An aspartate flanked by an arginine and a serine marks this site on agkistrodotoxin, a neutral phospholipase A2 from Gloydius halys. A glycine-rich loop and several hydrophobic side chains lie nearby.

Target: NLLQFNKMIKEETGKNAIPFYAFYGCYCGGGGQGKPKDGTDRCCFVHDCCYGRLVNCNTKSDIYSYSLKEGYITCGKGTNCEEQICECDRVAAECFRRNLDTYNNGYMFYRDSKCTETSEEC

Starting antibody Fv: VH: QVQLQQSGPRLVRPSQTLSLTCAISGDSFFFFGSSINWIRQSPSRGLEWLGYTVFGPSLLNDYAVSVKSRITVNPDTSRNQFTLQLNSVTPEDTALYYCARKEKHRGLDYWGQGTLVTVSS VL: QSALTQPASVSGSPGQSITISCTGTSSDVEDLDEVSWYQQHPDKAPKVLLYYANRRESGVSSRFSGSKSGNTASLTISGLQAEDQADYHCSSYPSPLTVVFGGGTKLTVL

Modelled complex:
């Protein structure tokens, strides 16, 4: 669920998802439109697409099994939905880690109304 | 579907602490980019934003300058509840108090039912 | 004073159209692309009608529409009905975590 995802983000990046990722760019947080602002925002775009492919799953509330060993996230066994949701979250958290060097504080509270470029397709 | 249920005493004496609880239910209670906001309403001031609380692995909150020195919000994650405390109240704190969910710049989409709090001797 | 200014009252007759304005008065709130509008009947909590200046919330009648020009957002109610008699509020968002409200407008249907 989203609380588990928030924990993954903190473990990978050292930053709390709120406020550092919850309002970032055009795709991090609720909704999304336009072109991703940077690598961090693209992690959110891909994550949104990942959830979007799980059409019969409760992606925000379904509780999955996972473990953290030596900084690596491992998704555990569960229902098909739980395993796929966990995989979406794991990939995004690791993506945030890889993009820390270009994280831009100026995008932390980016206004959705400024996301005016043509929206990318998944 | 998100629902906000409010509770708390309706009569508070001057100099005491007003305490108001907001209980949240629904599948997506803690949604990325959502916050619980505290608002009060009186005939003289209309709707007045008092502050926000965002809940996650760590608590994030802030309050309007007009009440910041007197207000705290305490989460109870085991009950999906938030309790607002406003200290040292005066009759000017008499108002209809709300909690409401906000989703980024999209606005306040779910409101509690309101609690009228009267501050008097 | 509120950083968003609304007229204190407006009135109209059934079937008419009326417009309620919401004007930003500081740099924090002059970007009105993200204004929300709320309807509040007596003894009820406000109910969101519009967000992002002109998008209707699910279930809201198409008689309610929104626009903006410069530092002023407008709510228009067409085909005015008796049940539209209520208070109307606008809000804006200096940041994703903060809210500013207008002073409110009482609509009377005569």
């Amino acid at each position: 669920n989203l609380l588990q995802f928030n924990k993954m983000i903190k473990e990978e990046t050292g930053k709390n998802a709120i406020p550092f990722y919850a309002f970032y760019g055009c795709y991090c947080g609720g909704g999304g439109q336009g072109k991703p602002k940077d690598g961090t925002d693209r992690c959110c775009f891909v994550h949104d697409c990942c959830y979007g492919r799980l059409v019969n799953c409760n992606t925000k509330s379904d509780i999955y099994s996972y473990s953290l060993k030596e900084g690596y996230i491992t998704c555990g066994k569960g229902t098909n939905c739980e395993e796929q949701i966990c995989e979406c979250d794991r990939v995004a958290a690791e993506c945030f880690r890889r993009n820390l060097d270009t994280y831009n504080n100026g995008y932390m509270f980016y206004r959705d109304s400024k996301c005016t470029e043509t929206s990318e397709e998944c | 579907q998100v629902q906000l249920q409010q509770s708390g005493p309706r009569l508070v004496r001057p100099s005491q602490t007003l305490s108001l609880t907001c209980a949240i239910s629904g599948d997506s209670f803690f949604f990325f980019g959502s916050s619980i906001n505290w608002i009060r309403q009186s005939p003289s001031r209309g709707l007045e934003w008092l502050g926000y609380t965002v809940f996650g692995p760590s608590l994030l909150n802030d309050y309007a300058v007009s009440v910041k020195s007197r207000i705290t919000v305490n989460p109870d994650t085991s009950r999906n509840q938030f309790t607002l405390q406003l200290n040292s109240v005066t009759p000017e704190d008499t108002a209809l108090y709300y909690c409401a969910r906000k989703e980024k710049h999209r606005g306040l989409d779910y409101w509690g039912q309101g609690t009228l709090v009267t501050v008097s001797s | 004073q509120s950083a968003l200014t609304q007229p204190a009252s407006v009135s109209g007759s059934p079937g008419q159209s009326i417009t309620i304005s919401c004007t930003g008065t500081s740099s924090d709130v002059e970007d009105l692309d993200e204004v929300s509008w709320y309807q509040q009947h007596p003894d009820k909590a406000p109910k969101v009608l519009l967000y992002y200046a002109n998008r209707r919330e699910s279930g809201v009648s198409s008689r309610f529409s929104g626009s903006k020009s410069g530092n002023t957002a407008s709510l228009t109610i067409s085909g005015l009905q008796a049940e539209d008699q209520a208070d109307y509020h606008c809000s804006s968002y200096p940041s994703p975590l903060t809210v500013v409200f207008g002073g409110g407008t009482k609509l009377t249907v005569l």

Nothing here is measured: structures and binding outcomes alike are computed. Each chain is numbered sequentially. Binder residues carry VH or VL, and all others are the target's.

## Mutant 1

VH Pro57, against Asn6, becomes Ser. VH Lys104, touching Phe23 and salt-bridging Asp112, becomes Arg. VL Tyr93, whose backbone hydrogen-bonds to Arg111, becomes Leu. Would you keep this mutant?

Prediction: Keep it; binding improves, making this the current lead. VH Arg104 retains lysine's contacts and adds hydrogen bonds to the backbones of Phe23, Tyr24, Gly25, Cys28 and Tyr110. Its many donors probably help, though no swap is isolated.

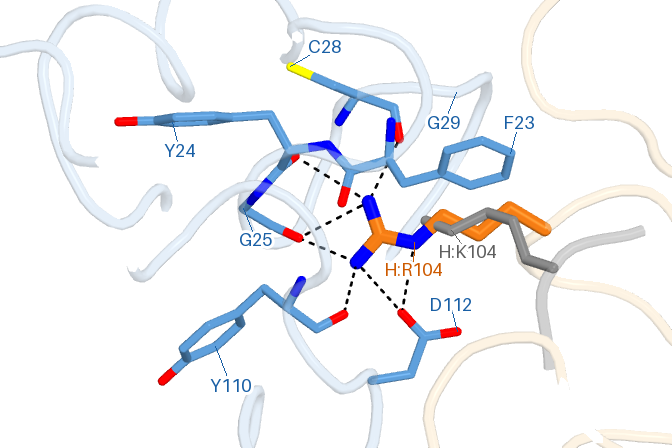
VH Lys104 to Arg near Phe23 and Asp112, with the old side chain gray, the new orange and target residues blue. Each close-up shows one of several predicted models, with close polar atoms joined by dashes; the discussion ignores those that don't recur across predictions.

## Mutant 2

VH Ser57, grazing Ile18, becomes Val. VL Glu34, salt-bridging Arg111, and VL Leu97, against Phe23 and Phe109, both become Trp. What happens to binding?

Prediction: It likely falls sharply. No reliable pose emerges, so crowding and a lost charge pair are only guesses.

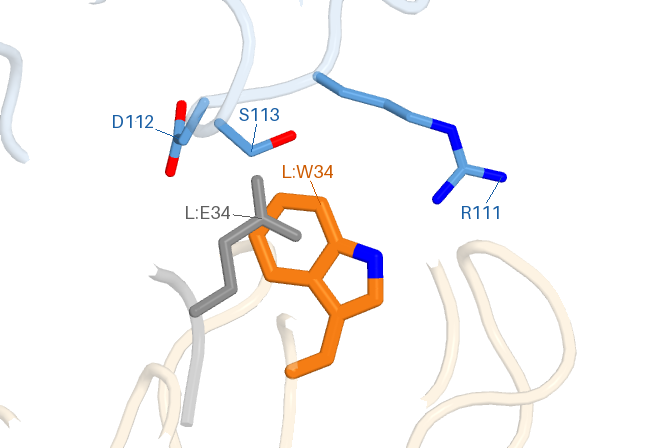
VL Glu34 to Trp beside Arg111, Asp112 and Ser113.

## Mutant 3

VH His105, hydrogen-bonded to Gly31 and Asp112, becomes Thr. VL Glu34, paired with Arg111, becomes Arg, and VL Pro96, on Phe109, becomes Met. Is this tolerated?

Prediction: No, much affinity is lost. The binder cannot be placed confidently, though an arginine facing Arg111 may be repelled.

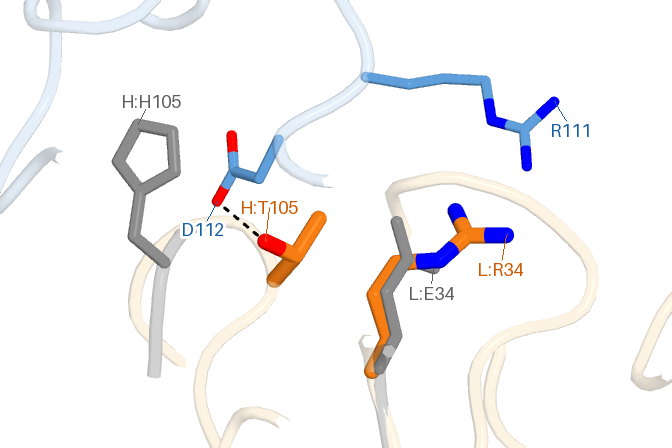
VH His105 to Thr and VL Glu34 to Arg near Arg111 and Asp112, old binder overlaid on the new pose.

## Mutant 4

VH Gly33, grazing Gly29, becomes Val. VL Tyr52, against Gln33 and Asp112, becomes Asn. VL Pro94, whose backbone bonds to Arg111, becomes Trp. How does the favourability of binding change?

Prediction: It goes down. The pose shifts, VH Val33 meets Gly29, and VL Asn52 bonds to Gln33 but misses Asp112, a possible cost.

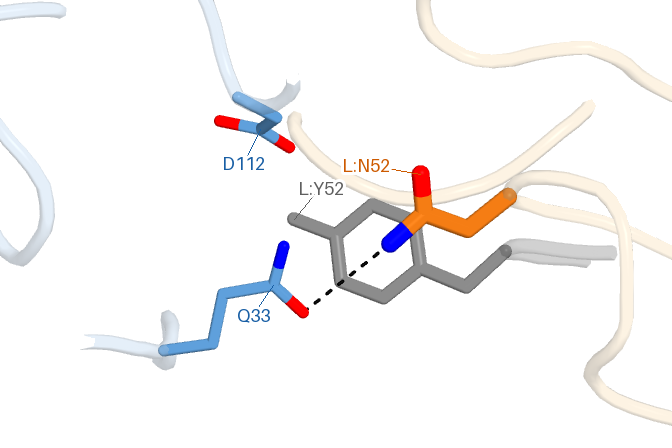
VL Tyr52 to Asn beside Gln33 and Asp112.

## Mutant 5

VH Phe32, touching residues including Leu2 and Tyr21, becomes Tyr. VH Gly33, grazing Phe23, becomes Ala. VH His105, bonded to Gly31 and Asp112, becomes Arg. How does this compare with the current lead?

Prediction: It probably does better, and all three swaps carry forward. VH Arg105 salt-bridges Asp112 and hydrogen-bonds to the backbones of Cys26, Cys28, Gly30 and Gly31, while VH Tyr32 meets Leu3, Asn6 and Ile18. The loop's carbonyls plausibly suit a cation.

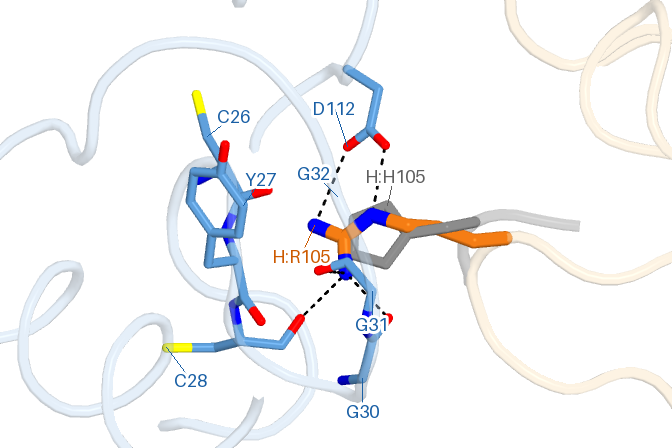
VH His105 to Arg near Cys26, Cys28, Gly30, Gly31 and Asp112.

## Mutant 6

VL Pro96 rests on Phe109 and Arg111. Would you keep a swap to Ala?

Prediction: Keep it; binding improves slightly, giving a new lead. VL Ala96 holds only Phe109, so contacts don't explain the gain; perhaps the loop relaxes.

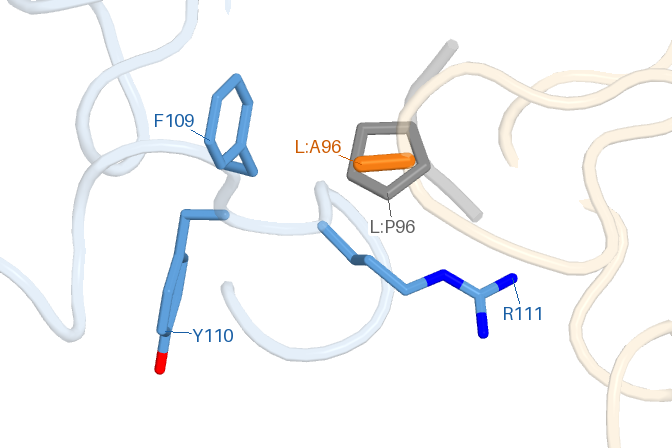
VL Pro96 to Ala beside Phe109 and Arg111.

## Mutant 7

VL Tyr52 lies against Gln33 and Asp112, hydrogen-bonding to both. What happens to binding with Asn there?

Prediction: It likely goes down. VL Asn52 makes no lasting contact, presumably being too short to replace the ring and its hydroxyl.

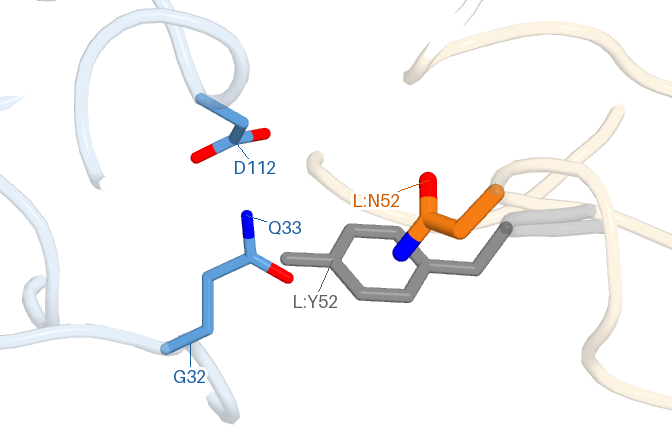
VL Tyr52 to Asn near Gly32, Gln33 and Asp112.

## Mutant 8

VL Asp31, on Ser113, becomes Asn. VL Ser95, grazing Arg111, becomes Thr. VL Leu97, against Phe23 and Phe109, becomes Phe. Is affinity preserved?

Prediction: No, it drops. VL Phe97 keeps both partners and the VL Thr95 backbone bonds to Arg111, but VL Asn31 leaves Ser113 and VL Ala96 leaves Phe109. The larger ring may displace its neighbour.

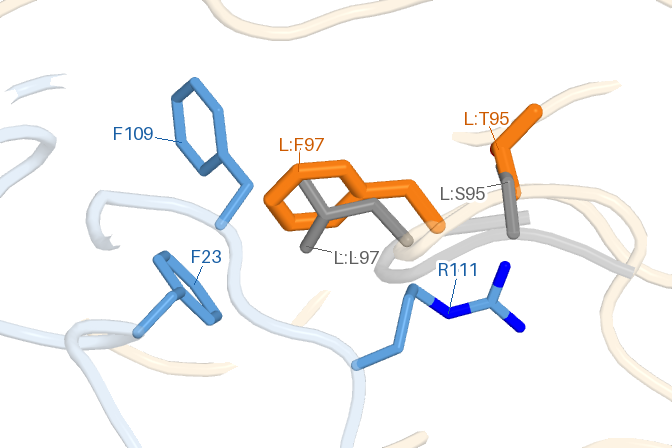
VL Leu97 to Phe and VL Ser95 to Thr near Phe23, Phe109 and Arg111.

## Mutant 9

VH Phe31, without a steady partner, becomes Met. VH Arg104, bonded to target backbone and Asp112, becomes Lys. VL Ser95, grazing Arg111, becomes Thr. How is the favourability of binding affected?

Prediction: It falls steeply. VH Lys104 keeps the salt bridge, but its backbone bonds reach only Phe23 and Gly25. This suggests that charge alone is insufficient, although the other swaps may contribute.

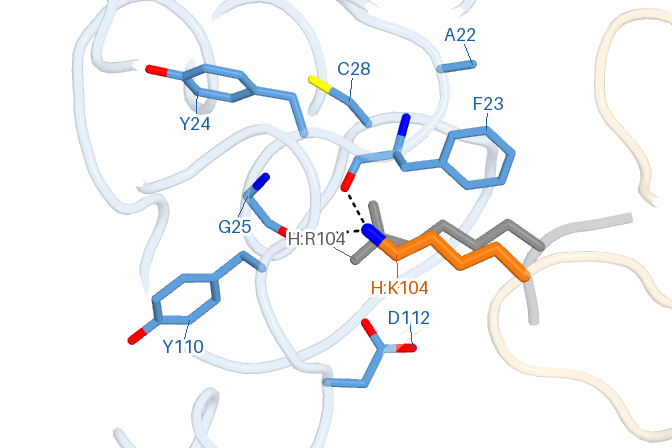
VH Arg104 to Lys near Phe23, Gly25 and Asp112.

## Mutant 10

VH Ser58 brushes Ile18 and Pro19. How does Val there compare with the current lead?

Prediction: It probably matches the lead, which stays. VH Val58 settles on Pro19, a contact apparently too peripheral to matter.

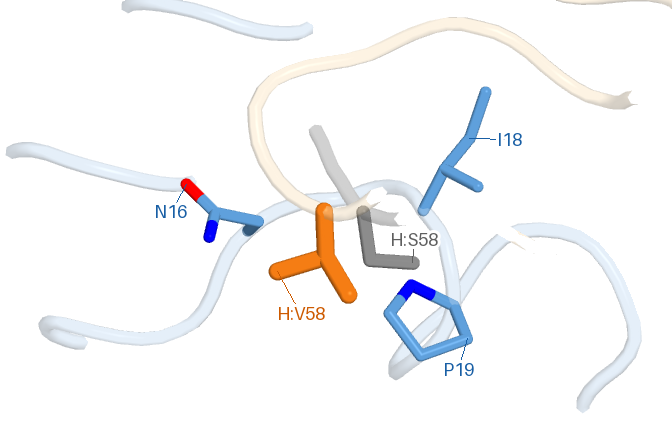
VH Ser58 to Val near Asn16, Ile18 and Pro19.

## Mutant 11

VH Phe55 to Val and VH Ser57 to Ala alter residues that skim Ile18; VL Ala53 to Val alters one without steady contact. Keep or drop?

Prediction: Either way; binding hardly shifts, and the lead stands. The replacements engage just as little, which probably explains it.

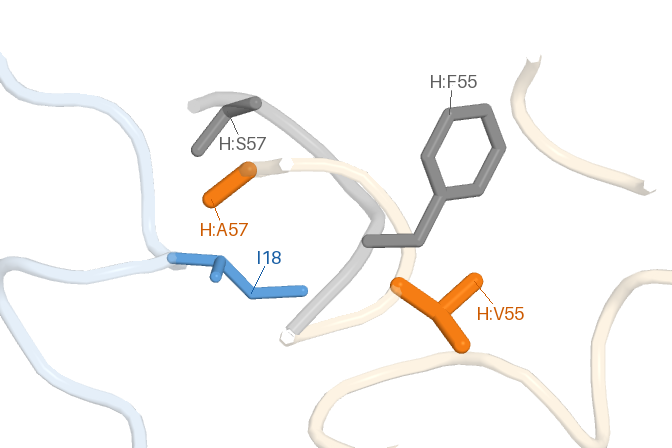
VH Ser57 to Ala and VH Phe55 to Val near Ile18, old binder overlaid on the new pose.

## Mutant 12

VH Val54, on Ile18 and Phe23, becomes Trp. VH Arg104, bonded to target backbone and Asp112, becomes Phe. VL Ser95, grazing Arg111, becomes Glu. What happens to binding?

Prediction: It likely plummets. There is no trustworthy pose to inspect, but phenylalanine cannot supply arginine's charge or hydrogen bonds.

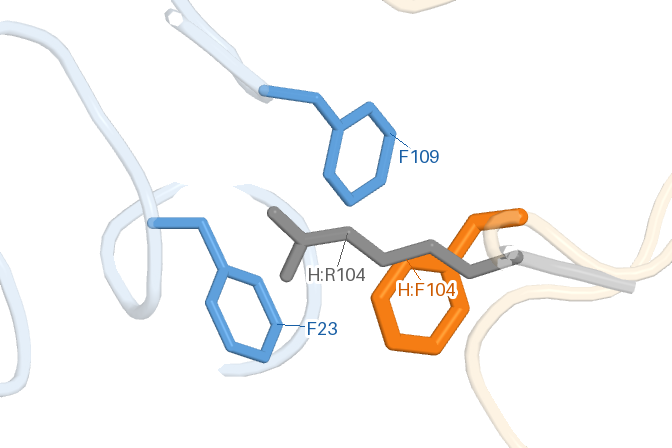
VH Arg104 to Phe near Phe23 and Phe109, old binder overlaid on the new pose.

## Mutant 13

VH Leu59 has no lasting hold on the target. Is a swap to Gly tolerated?

Prediction: Yes, affinity even improves slightly, and this becomes the lead. VH Gly59 also lacks a partner. VH Tyr32 gains packing on Asn6 and Ile18, so the benefit may be indirect.

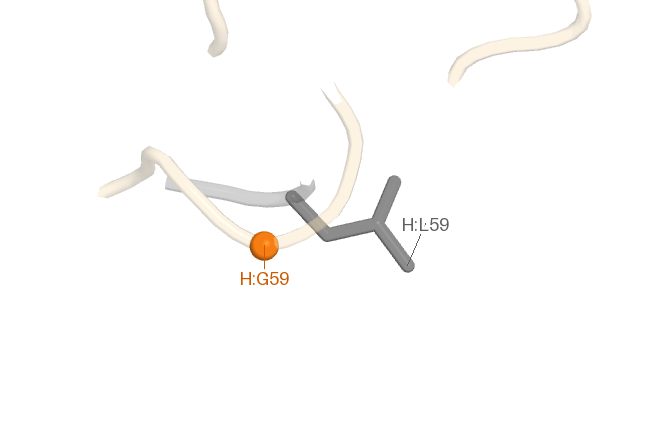
VH Leu59 to Gly, with no target residue close enough to draw.

## Mutant 14

VL Ser95, grazing Arg111, becomes Thr. VL Ala96, on Phe109, becomes Pro. VL Leu97, on Phe23 and Phe109, becomes Phe. Does binding become more or less favourable?

Prediction: Far less. VL Pro96 and VL Phe97 keep those partners, but the pose shifts, VH Leu60 leaves Phe109, and VH Glu103 loses its salt bridge to Lys60. A stiffer, bulkier loop may unseat VH.

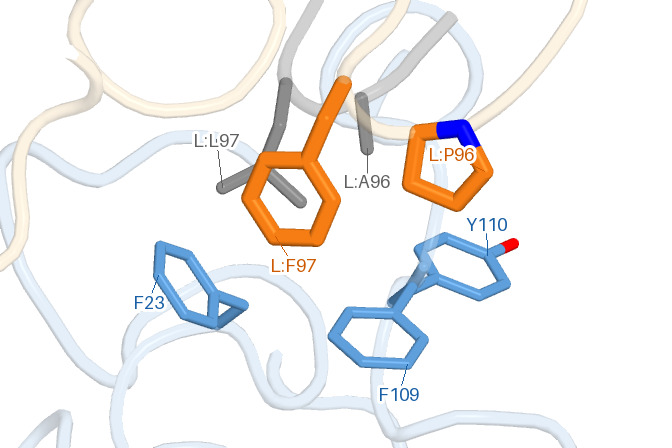
VL Leu97 to Phe and VL Ala96 to Pro near Phe23 and Phe109.

## Mutant 15

VH Arg105 links the glycine-rich loop to Asp112. How does Asn there compare with the current lead?

Prediction: It probably does far worse. VH Asn105 merely brushes Tyr110, Arg111 and Asp112. Short and neutral, it seems unable to reach the loop, and the salt bridge is gone.

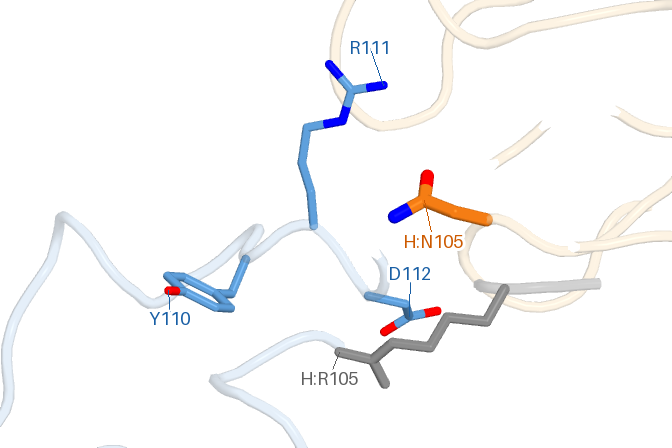
VH Arg105 to Asn near Tyr110, Arg111 and Asp112, old binder overlaid on the new pose.

## Mutant 16

VL Glu57, without steady contact, becomes Ala. VL Ala96, on Phe109, becomes Pro, and VL Leu97, on Phe23 and Phe109, becomes Phe. Would you keep this one?

Prediction: Drop it; binding suffers badly. Local contacts persist, yet again the pose shifts and VH Leu60 leaves Phe109. Suspicion falls on the two swaps shared with mutant 14.

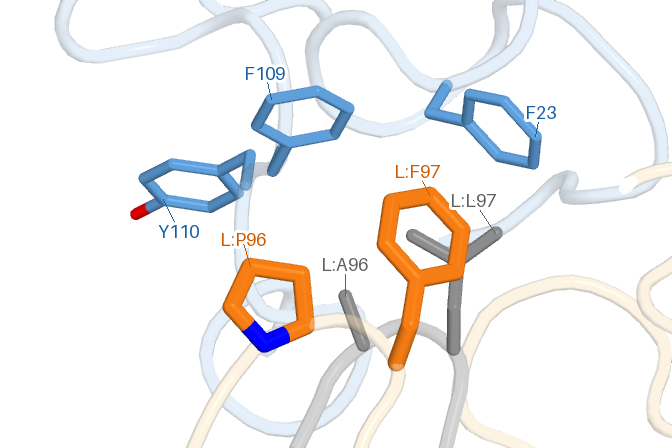
VL Leu97 to Phe and VL Ala96 to Pro beside Phe23, Phe109 and Tyr110.

## Mutant 17

VH Arg105 bonds to the loop backbone and pairs with Asp112. What happens to binding if it reverts to His?

Prediction: It likely drops sharply. VH His105 hydrogen-bonds to Cys28, Gly31 and Asp112 but lacks the salt bridge and the bonds to Cys26 and Gly30. This lone swap supports arginine's role in mutant 5.

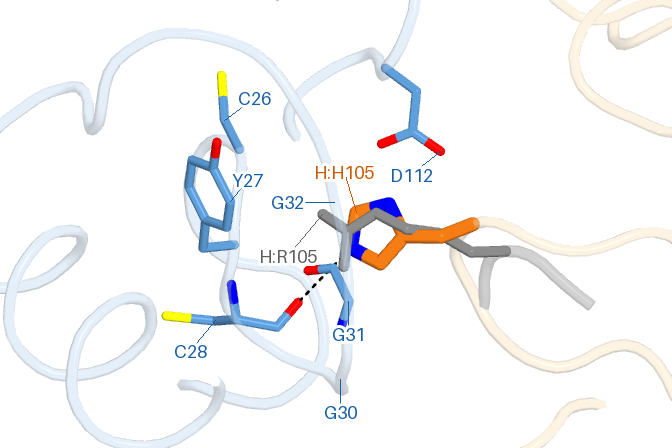
VH Arg105 to His near Cys28, Gly31 and Asp112.

## What the predictions favor

The best design is mutant 13, predicted to bind far better than the start, with a confidently modelled interface. It carries VH Tyr32, Ala33, Ser57, Gly59, Arg104 and Arg105, plus VL Leu93 and Ala96.

Final design: VH: QVQLQQSGPRLVRPSQTLSLTCAISGDSFFFYASSINWIRQSPSRGLEWLGYTVFGSSGLNDYAVSVKSRITVNPDTSRNQFTLQLNSVTPEDTALYYCARKERRRGLDYWGQGTLVTVSS VL: QSALTQPASVSGSPGQSITISCTGTSSDVEDLDEVSWYQQHPDKAPKVLLYYANRRESGVSSRFSGSKSGNTASLTISGLQAEDQADYHCSSLPSALTVVFGGGTKLTVL

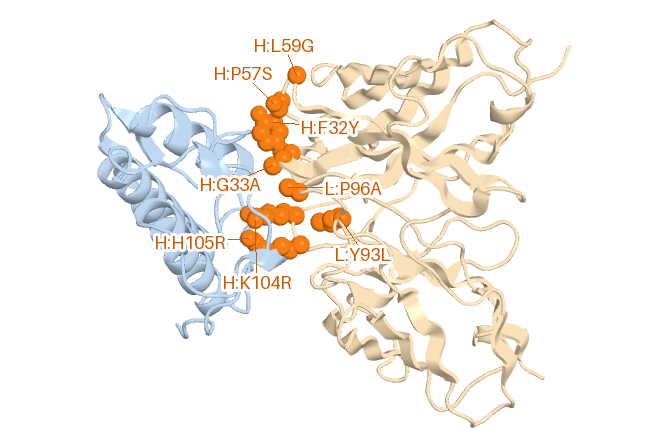
The final complex, target pale blue and binder pale orange, with changed side chains as orange spheres.

Above all, the predictions favor arginines at VH 104 and 105, pairing with Asp112 while donating hydrogen bonds to the backbone between Phe23 and Gly31. Single swaps support this at VH 105; at VH 104 the evidence comes from combinations. They also favor tyrosine at VL 52, long enough to reach Gln33 and Asp112.

Around Phe23 and Phe109, modest hydrophobic side chains fare best: Ala at VL 96 and Leu at VL 97. Avoid shortening the arginines. Be wary of aromatics at VL 97 and of replacing VL Glu34, though these lose only alongside other swaps. The swaps tried at VH 55 and 58 offer no predicted gain.